# Side-chain recognition between a minibinder and a bacterial nucleotidyl transferase domain protein

The target is a polymerase nucleotidyl transferase domain-containing protein from bacteria.

Target sequence: MSAVPTLESEAIAKLCRAHGVSRLVIFGSAVRGDWDPATSDLDFLVEFHPSTPSLFGAYFNLKDGLEQLLGSPVDLVMARAMENPYFADSVAENSRVMYAA

Starting minibinder sequence: SEEEMLKAYIKRLHKLAKKTNRALKKVKPGGPEAEKLSKKLELAKRKFAAYMNIAEKQGFDDLYEMAAEFFEEVLDMIAEYRASLLQ

The two are predicted to dock like this:
């Protein structure tokens, strides 16, 4: 059994397009290789297109869609808009781009 | 409603953060369990920031203030843990 789910790039891309995502990045334990399906969430950094009509809908529908697709709890962050740039640099060191429009 | 749903997410995250902090206080600072729990607090901080952004964008002013208050609480929890590493 895979400790980290094999990510379906086409399915993820379709989900991102449906919810107005411009960039989706996986980071944290899934990238470091210490992800535990029993205790770990899958962590994603998401950027939405500015034209997104409802940020609430985009955020939570994407979260729900990713959880259904991947079979694991998902955490979404939008750190670039609300936190200092240091977080974005830290994520880049332990991350992998999953989708970019 | 979206406002009621966001309020529920904010309250649930707050309860989870408090539970995480209590567990963090019961384990050896710097150990593997403590590091896992501290990373959960860091993630909770970032999720509160996301909820604040959503609340601001959607005009849910009361929820923005609630999430901001809980964001500050989590900052205090993280600061307390980091201070414990100096002992």
């Amino acid at each position: 059994m895979s400790a980290v789910p094999t990510l379906e790039s086409e399915a993820i891309a379709k989900l991102c397009r449906a919810h107005g995502v411009s960039r989706l990045v996986i980071f944290g334990s899934a990238v470091r290789g210490d992800w535990d399906p029993a205790t770990s969430d899958l962590d994603f950094l998401v950027e939405f297109h500015p034209s997104t009509p409802s940020l609430f809908g985009a955020y939570f529908n994407l979260k729900d869609g990713l959880e259904q697709l991947l079979g694991s709890p998902v955490d979404l962050v939008m750190a670039r808009a609300m936190e200092n740039p240091y977080f974005a640099d830290s994520v880049a060191e332990n991350s992998r781009v999953m989708y970019a429009a | 409603s979206e406002e009621e749903m966001l309020k529920a997410y904010i309250k649930r995250l707050h309860k989870l953060a408090k539970k995480t902090n209590r567990a963090l206080k019961k384990v050896k600072p710097g150990g593997p369990e403590a590091e896992k729990l501290s990373k959960k607090l860091e993630l909770a901080k970032r999720k509160f920031a996301a909820y604040m952004n959503i609340a601001e964008k959607q005009g849910f002013d009361d929820l923005y203030e609630m999430a901001a208050e809980f964001f500050e609480e989590v900052l205090d929890m993280i600061a307390e843990y980091r201070a414990s590493l100096l002992q």

Every structure and every effect on binding described here is a computer prediction, not a measurement.

1. The first candidate combines E2Y in helix 1 of the binder with K47R in helix 2. The starting design, which is the initial incumbent, cannot be placed reliably on the target, so neither original residue has assignable contacts. If the pair is introduced, the predicted verdict for binding is impairment, and the starting design stays. The candidate has no dependable placement either, so contacts cannot explain the result, and neither mutation can be blamed alone.

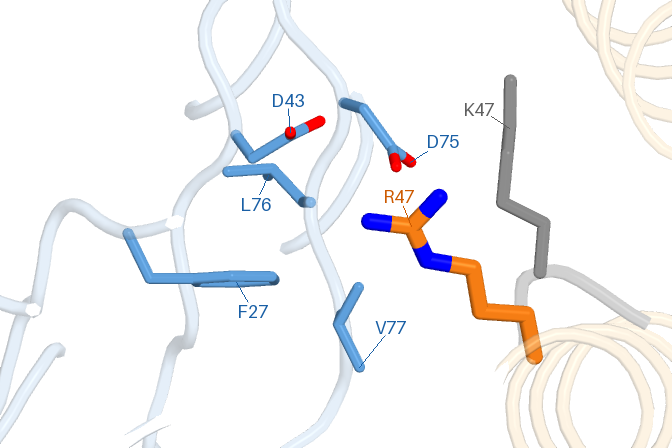
Binder mutation K47R is shown with target residues F27, D43, D75, L76 and V77, the old side chain in gray, the new one in orange and the target's residues in blue. Throughout, dashed lines are the polar contacts of just the one model drawn; the description keeps to bonds found in a majority of the models.

2. The next candidate carries N53E and K57T, both in helix 2, again with no defined contacts for the old residues. Relative to the incumbent, this variant is predicted to improve binding, and both mutations are carried forward. A defined complex now appears, in which binder E53 rests against target L55 and M78 while binder T57 grazes L55. The methylene groups of glutamate may suit these nonpolar neighbors, although this comparison cannot divide the credit between the mutations.

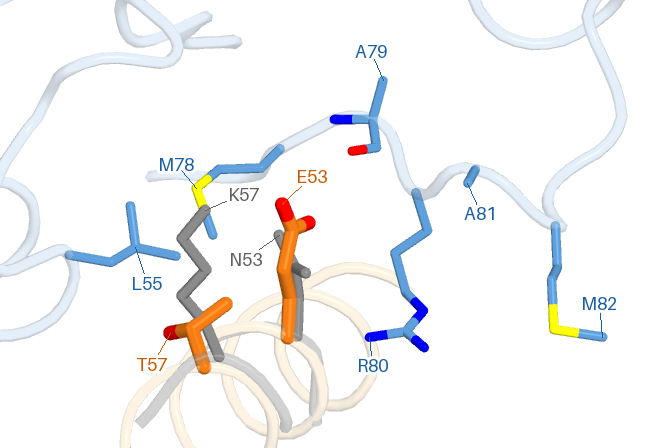
Binder mutations N53E and K57T are shown with target L55 and the stretch from M78 to M82.

3. E53G removes the binder side chain that lies against target L55 and M78. Per the model, it probably impairs recognition of the target, and E53 is retained. The binder no longer settles into a credible position. Glycine offers no side chain for packing and also favors unwinding of a helix, and either property could account for the loss.

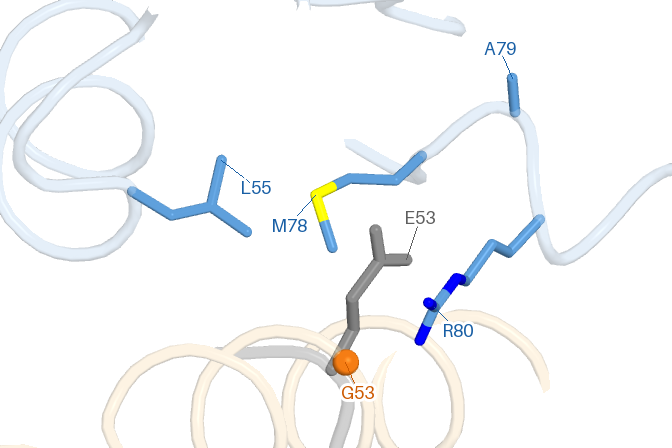
Binder mutation E53G is shown with target L55, M78, A79 and R80.

4. E2I places a branched hydrocarbon at the start of helix 1, where the incumbent's glutamate touches target F56. With this mutation, the computed verdict is a large impairment of binding, and the incumbent stands. The arrangement of the complex becomes uncertain, leaving no new contacts to inspect. An aromatic neighbor evidently need not call for a hydrophobic partner. One possibility is that the negative charge matters, since acidic residues tend to stabilize the amino end of a helix.

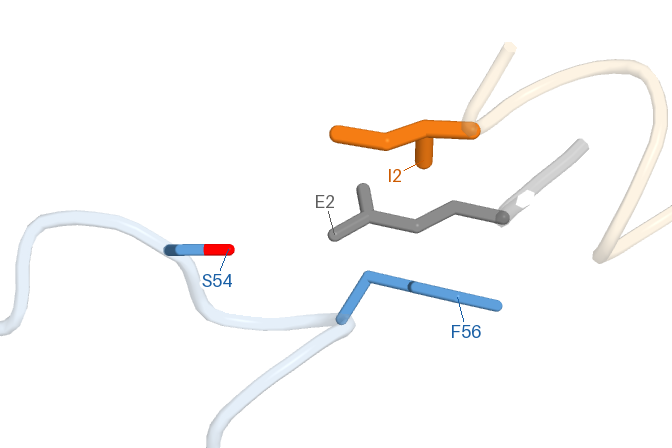
Binder mutation E2I is shown beside target S54 and F56.

5. E2M replaces the same glutamate, the neighbor of target F56, with a flexible, unbranched nonpolar residue. Its modelled effect is to reduce binding greatly, so E2 stays. Once more, no trustworthy complex forms. Because methionine fits helices well, the branching of isoleucine is unlikely to be the whole explanation at this position. Loss of the carboxylate, common to both candidates, is the likelier cause.

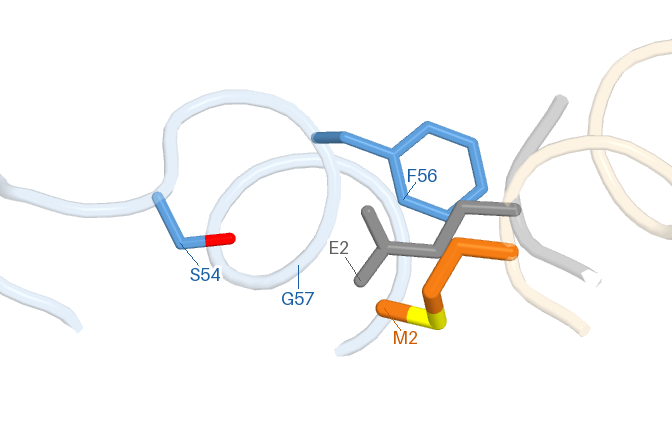
Binder mutation E2M is shown with target S54, F56 and G57.

6. E53N restores the starting asparagine in place of the glutamate that contacts target L55 and M78, while keeping binder T57. The model suggests that recognition suffers, and the incumbent is unchanged. Binder N53 touches target M78 and R80 but not L55, perhaps because it is shorter. This candidate isolates a contribution from E53. Since it has a defined interface and differs from the start only by K57T, that mutation also appears to help position the binder.

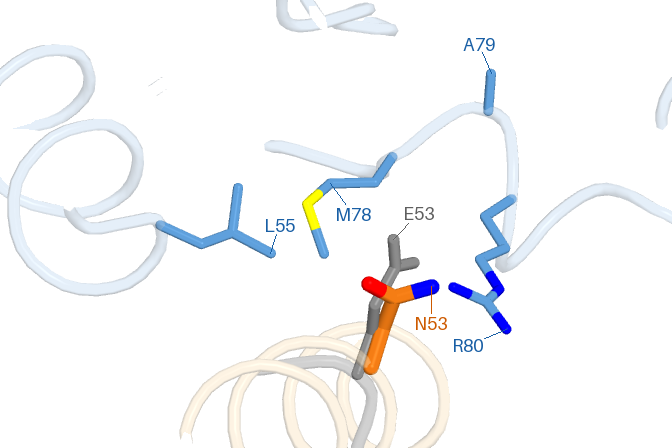
Binder mutation E53N is shown among target L55, M78, A79 and R80.

7. Q58D puts a shorter, acidic side chain on helix 2, where glutamine leans on target F56. If it is introduced, the expected result is improved binding, and the candidate becomes the incumbent. Binder D58 sits against target S54 and L55 and forms hydrogen bonds to the backbone of L55 and F56. Backbone NH groups in the first turn of a helix lack their usual partners, and a compact carboxylate probably serves to cap them here.

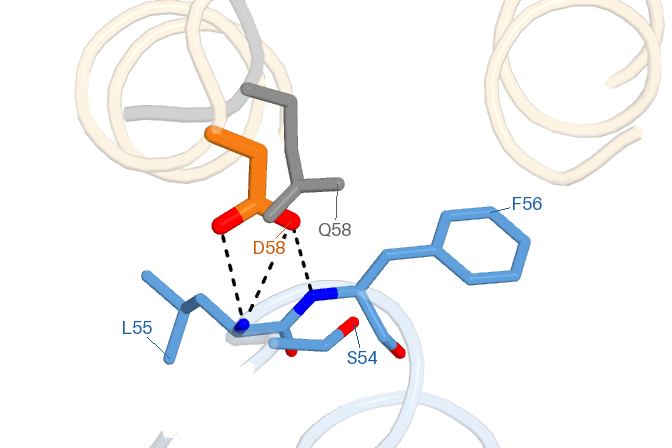
Binder mutation Q58D is shown with target S54, L55 and F56.

8. T57F and D58F install adjacent aromatic rings on helix 2. In the incumbent, T57 contacts target L55, while D58 touches target S54 and L55 and bonds to the backbone of L55 and F56. The double variant sharply reduces predicted binding and is set aside. Its position on the target is unresolved. Phenylalanine cannot reproduce the aspartate's hydrogen bonds, and the rings may crowd the site, but their separate effects are unknown.

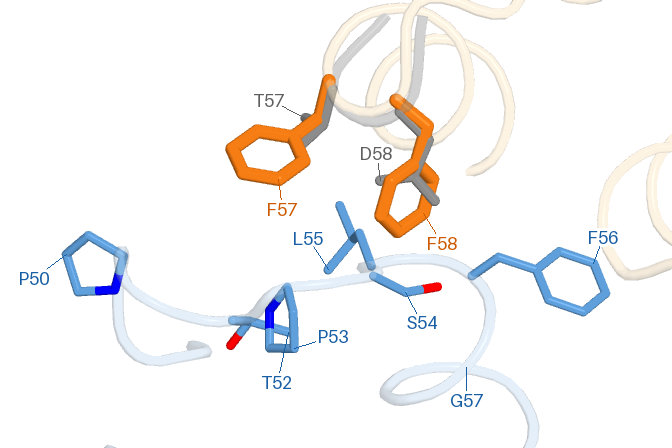
Binder mutations T57F and D58F are overlaid on the earlier design's pose, with target P50 and T52 through G57.

9. I54T alters a helix 2 residue that nestles among target L55, F56, Y59 and M78. According to the model, it probably impairs recognition severely, and I54 is kept. No reliable binding geometry remains. Threonine preserves the branching of isoleucine but is smaller and bears a hydroxyl group, so it would likely underfill this hydrophobic patch while burying a polar atom.

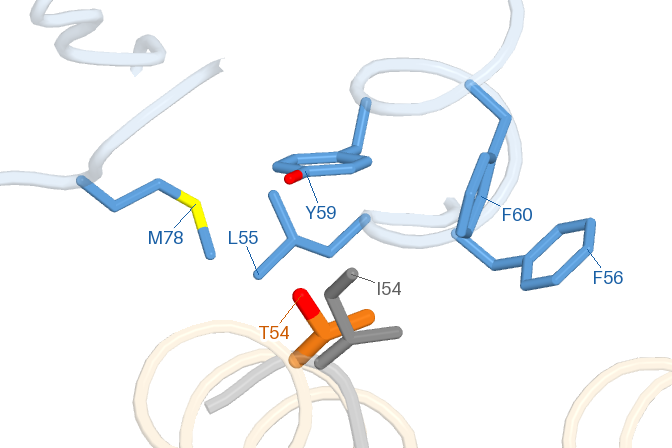
Binder mutation I54T is overlaid on the earlier design's pose, with target L55, F56, Y59, F60 and M78.

10. Y9K exchanges a helix 1 tyrosine, which lies against target F56 and F60, for lysine. The computed verdict for binding is improvement, and K9 joins the incumbent. The lysine touches the same rings, presumably through its hydrocarbon stem. Elsewhere, binder K39 is no longer close to the like-charged target R32, and binder K47 loses a salt bridge with target D75. Relief of repulsion may contribute, but these changes pull in opposite directions and do not clearly explain the gain.

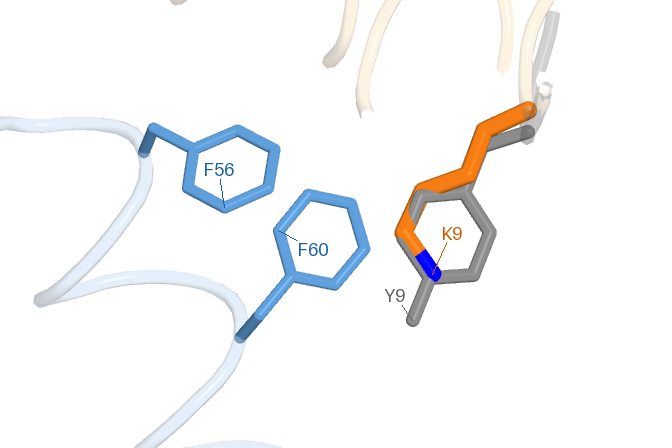
Binder mutation Y9K is shown with target F56 and F60.

11. E56Y replaces the helix 2 glutamate that forms a salt bridge with target R80. Compared with the incumbent, the variant is expected to bind less well, and it is not adopted. Binder Y56 finds no lasting partner on the target, and binder R46 loses its contact with target V77. Although tyrosine can stack against arginine, the charge pair seems to be the more useful way to engage R80 from this position.

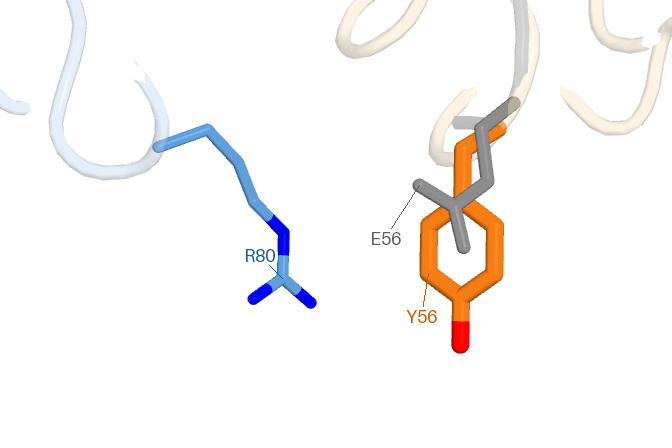
Binder mutation E56Y is shown with target R80.

12. E2D shortens the acidic residue in helix 1, which in the present incumbent touches target F56 and hydrogen-bonds to target S54. Per the model, recognition is probably left about intact, and the incumbent keeps its place. Binder D2 retains the F56 contact without the hydrogen bond. Set beside the isoleucine and methionine candidates, this suggests that an acidic, or at least polar, side chain matters more than that particular bond.

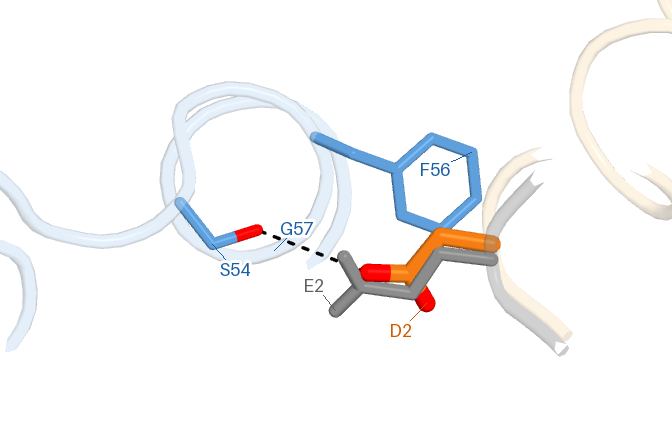
Binder mutation E2D is shown alongside target S54, F56 and G57.

13. E53W brings a bulky indole to helix 2, where the glutamate now lies against target M78 and R80. If this mutation is made, binding is predicted to weaken, so E53 remains. Binder W53 keeps both neighbors and also reaches target L55, which shows that touching L55 is not sufficient. With glycine, asparagine and tryptophan all falling short, a plausible inference is that the site favors glutamate's combination of reach and negative charge near target R80.

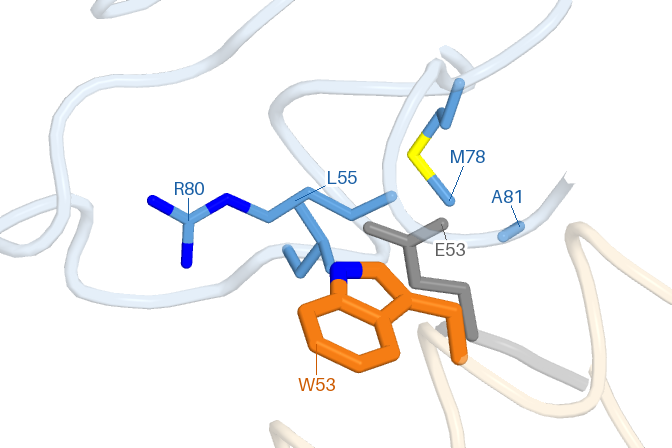
Binder mutation E53W is shown with target L55, M78, R80 and A81.

14. T57H changes the helix 2 threonine that rests on target L55. Its effect on modelled binding is an improvement, and the candidate takes over as incumbent. Binder H57 keeps the L55 contact, adds one with target T52, and hydrogen-bonds to the backbone of target P50 and T52. Nearby, binder A49 meets target R80, and binder E53 gains hydrogen bonds to the backbone of target A79 and R80. The imidazole probably reaches a loop that threonine cannot, and may thereby seat the helix more closely.

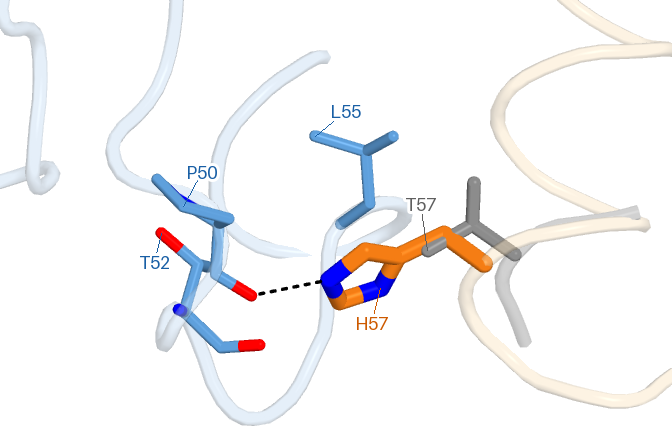
Binder mutation T57H is shown with target P50, T52 and L55.

15. E2W and H57S alter helices 1 and 2 together. Binder E2 bonds to target S54 and touches F56, while binder H57 bonds to the backbone of target P50 and T52 and lies against T52 and L55. The model indicates a probable large loss of recognition, and neither mutation is kept. Binder W2 contacts S54 and F56 without a hydrogen bond, and S57 retains only L55. Binder D58 gains a hydrogen bond to target S54, but binder A49 parts from target R80. Losing either the acid or the loop bonds could be costly, and the candidate does not separate the two.

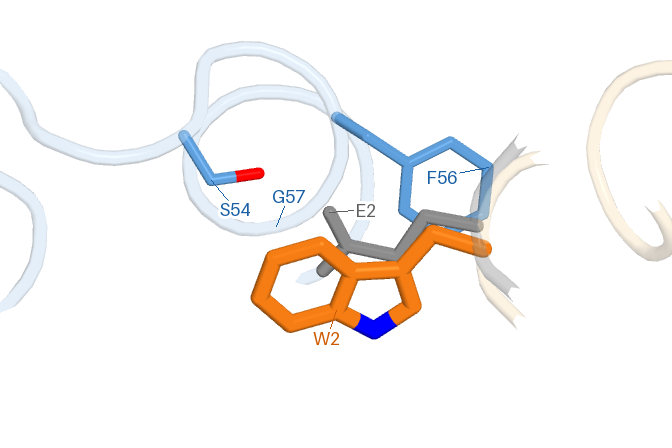
Binder mutation E2W is shown with target S54, F56 and G57.

16. R46D reverses the charge of a helix 2 residue that lies along target V77 and F87. The predicted verdict for binding is impairment, and R46 stays. Binder D46 reaches only V77, and binder E53 loses its bond to the backbone of target A79. Binder K47 regains its salt bridge with target D75 and binder A50 touches target M78, but binder K39 again approaches the positive target R32. Arginine's length probably provides packing that aspartate cannot, although the wider rearrangement may also matter.

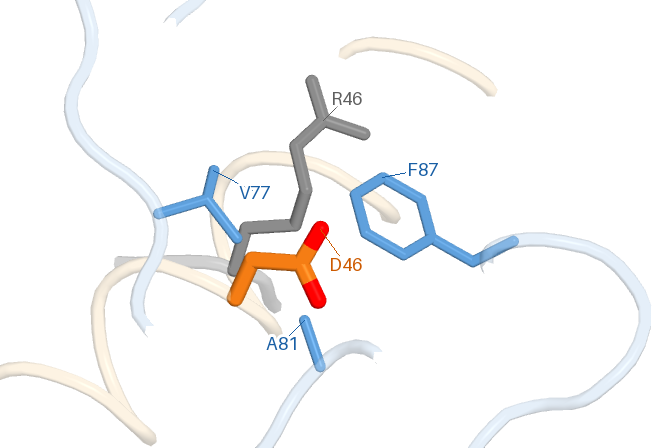
Binder mutation R46D is shown with target V77, A81 and F87.

17. K45E reverses the charge at the adjacent helix 2 position, where lysine only brushes target N84. Relative to the incumbent, the variant improves computed binding, and it is adopted. Binder E45 forms a hydrogen bond to N84, and binder R46 adds a contact with target A81. The carboxylate likely accepts a bond from the asparagine's amide, turning a marginal contact into a directional one.

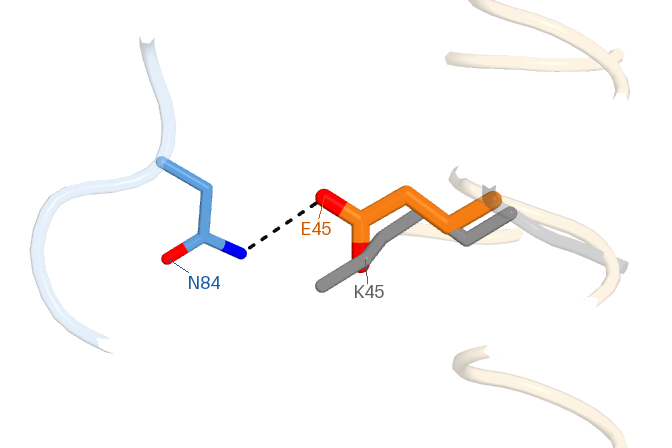
Binder mutation K45E is shown with target N84.

The best design overall is this last incumbent, which differs from the start by Y9K, K45E, N53E, K57H and Q58D. It ranks far above the starting design in predicted binding, and its interface is modelled with confidence.

Final minibinder sequence: SEEEMLKAKIKRLHKLAKKTNRALKKVKPGGPEAEKLSKKLELAERKFAAYMEIAEHDGFDDLYEMAAEFFEEVLDMIAEYRASLLQ

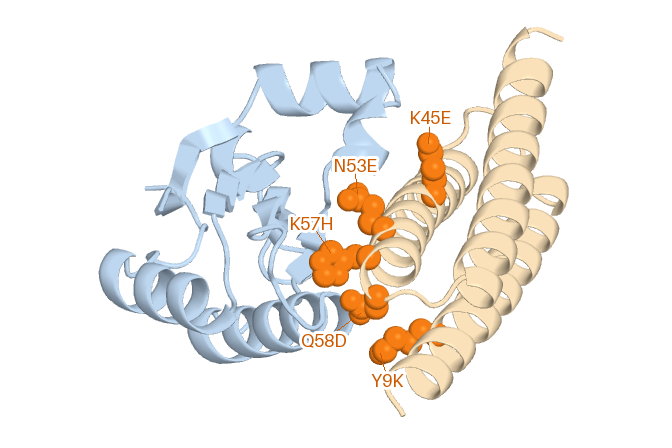
The whole final complex is shown with the target in pale blue, the binder in pale orange and the side chains that differ from the start as orange spheres.

For this target, the predictions favor a hydrophobic center surrounded by well-placed polar groups. At the center, binder I54 supplies nonpolar bulk against target L55, F56 and Y59. Binder M5, L6, K9, A50 and Y51 extend the coverage of the target's aromatic F56, Y59 and F60. Of these supporting positions only 9 is varied, and there lysine is preferred to tyrosine.

Around that center, the favored side chains often bond to the target's backbone: binder D58 to L55 and F56, binder H57 to P50 and T52, and binder E53 to A79 and R80. Binder E56 pairs with target R80, binder E45 bonds to target N84, and the long binder R46 lies across target V77, A81 and F87. Binder position 2 does best with an acid, either glutamate or aspartate.

The changes to avoid, by these predictions, are above all hydrophobic residues at binder position 2, a smaller polar residue at 54, and paired phenylalanines at 57 and 58. Replacing the glutamate at 53 or 56, or putting aspartate at 46, is also disfavored. No candidate that adds phenylalanine, tyrosine or tryptophan improves predicted binding, so the edges of this site appear to reward hydrogen bonds and matched charge more than extra hydrophobic bulk.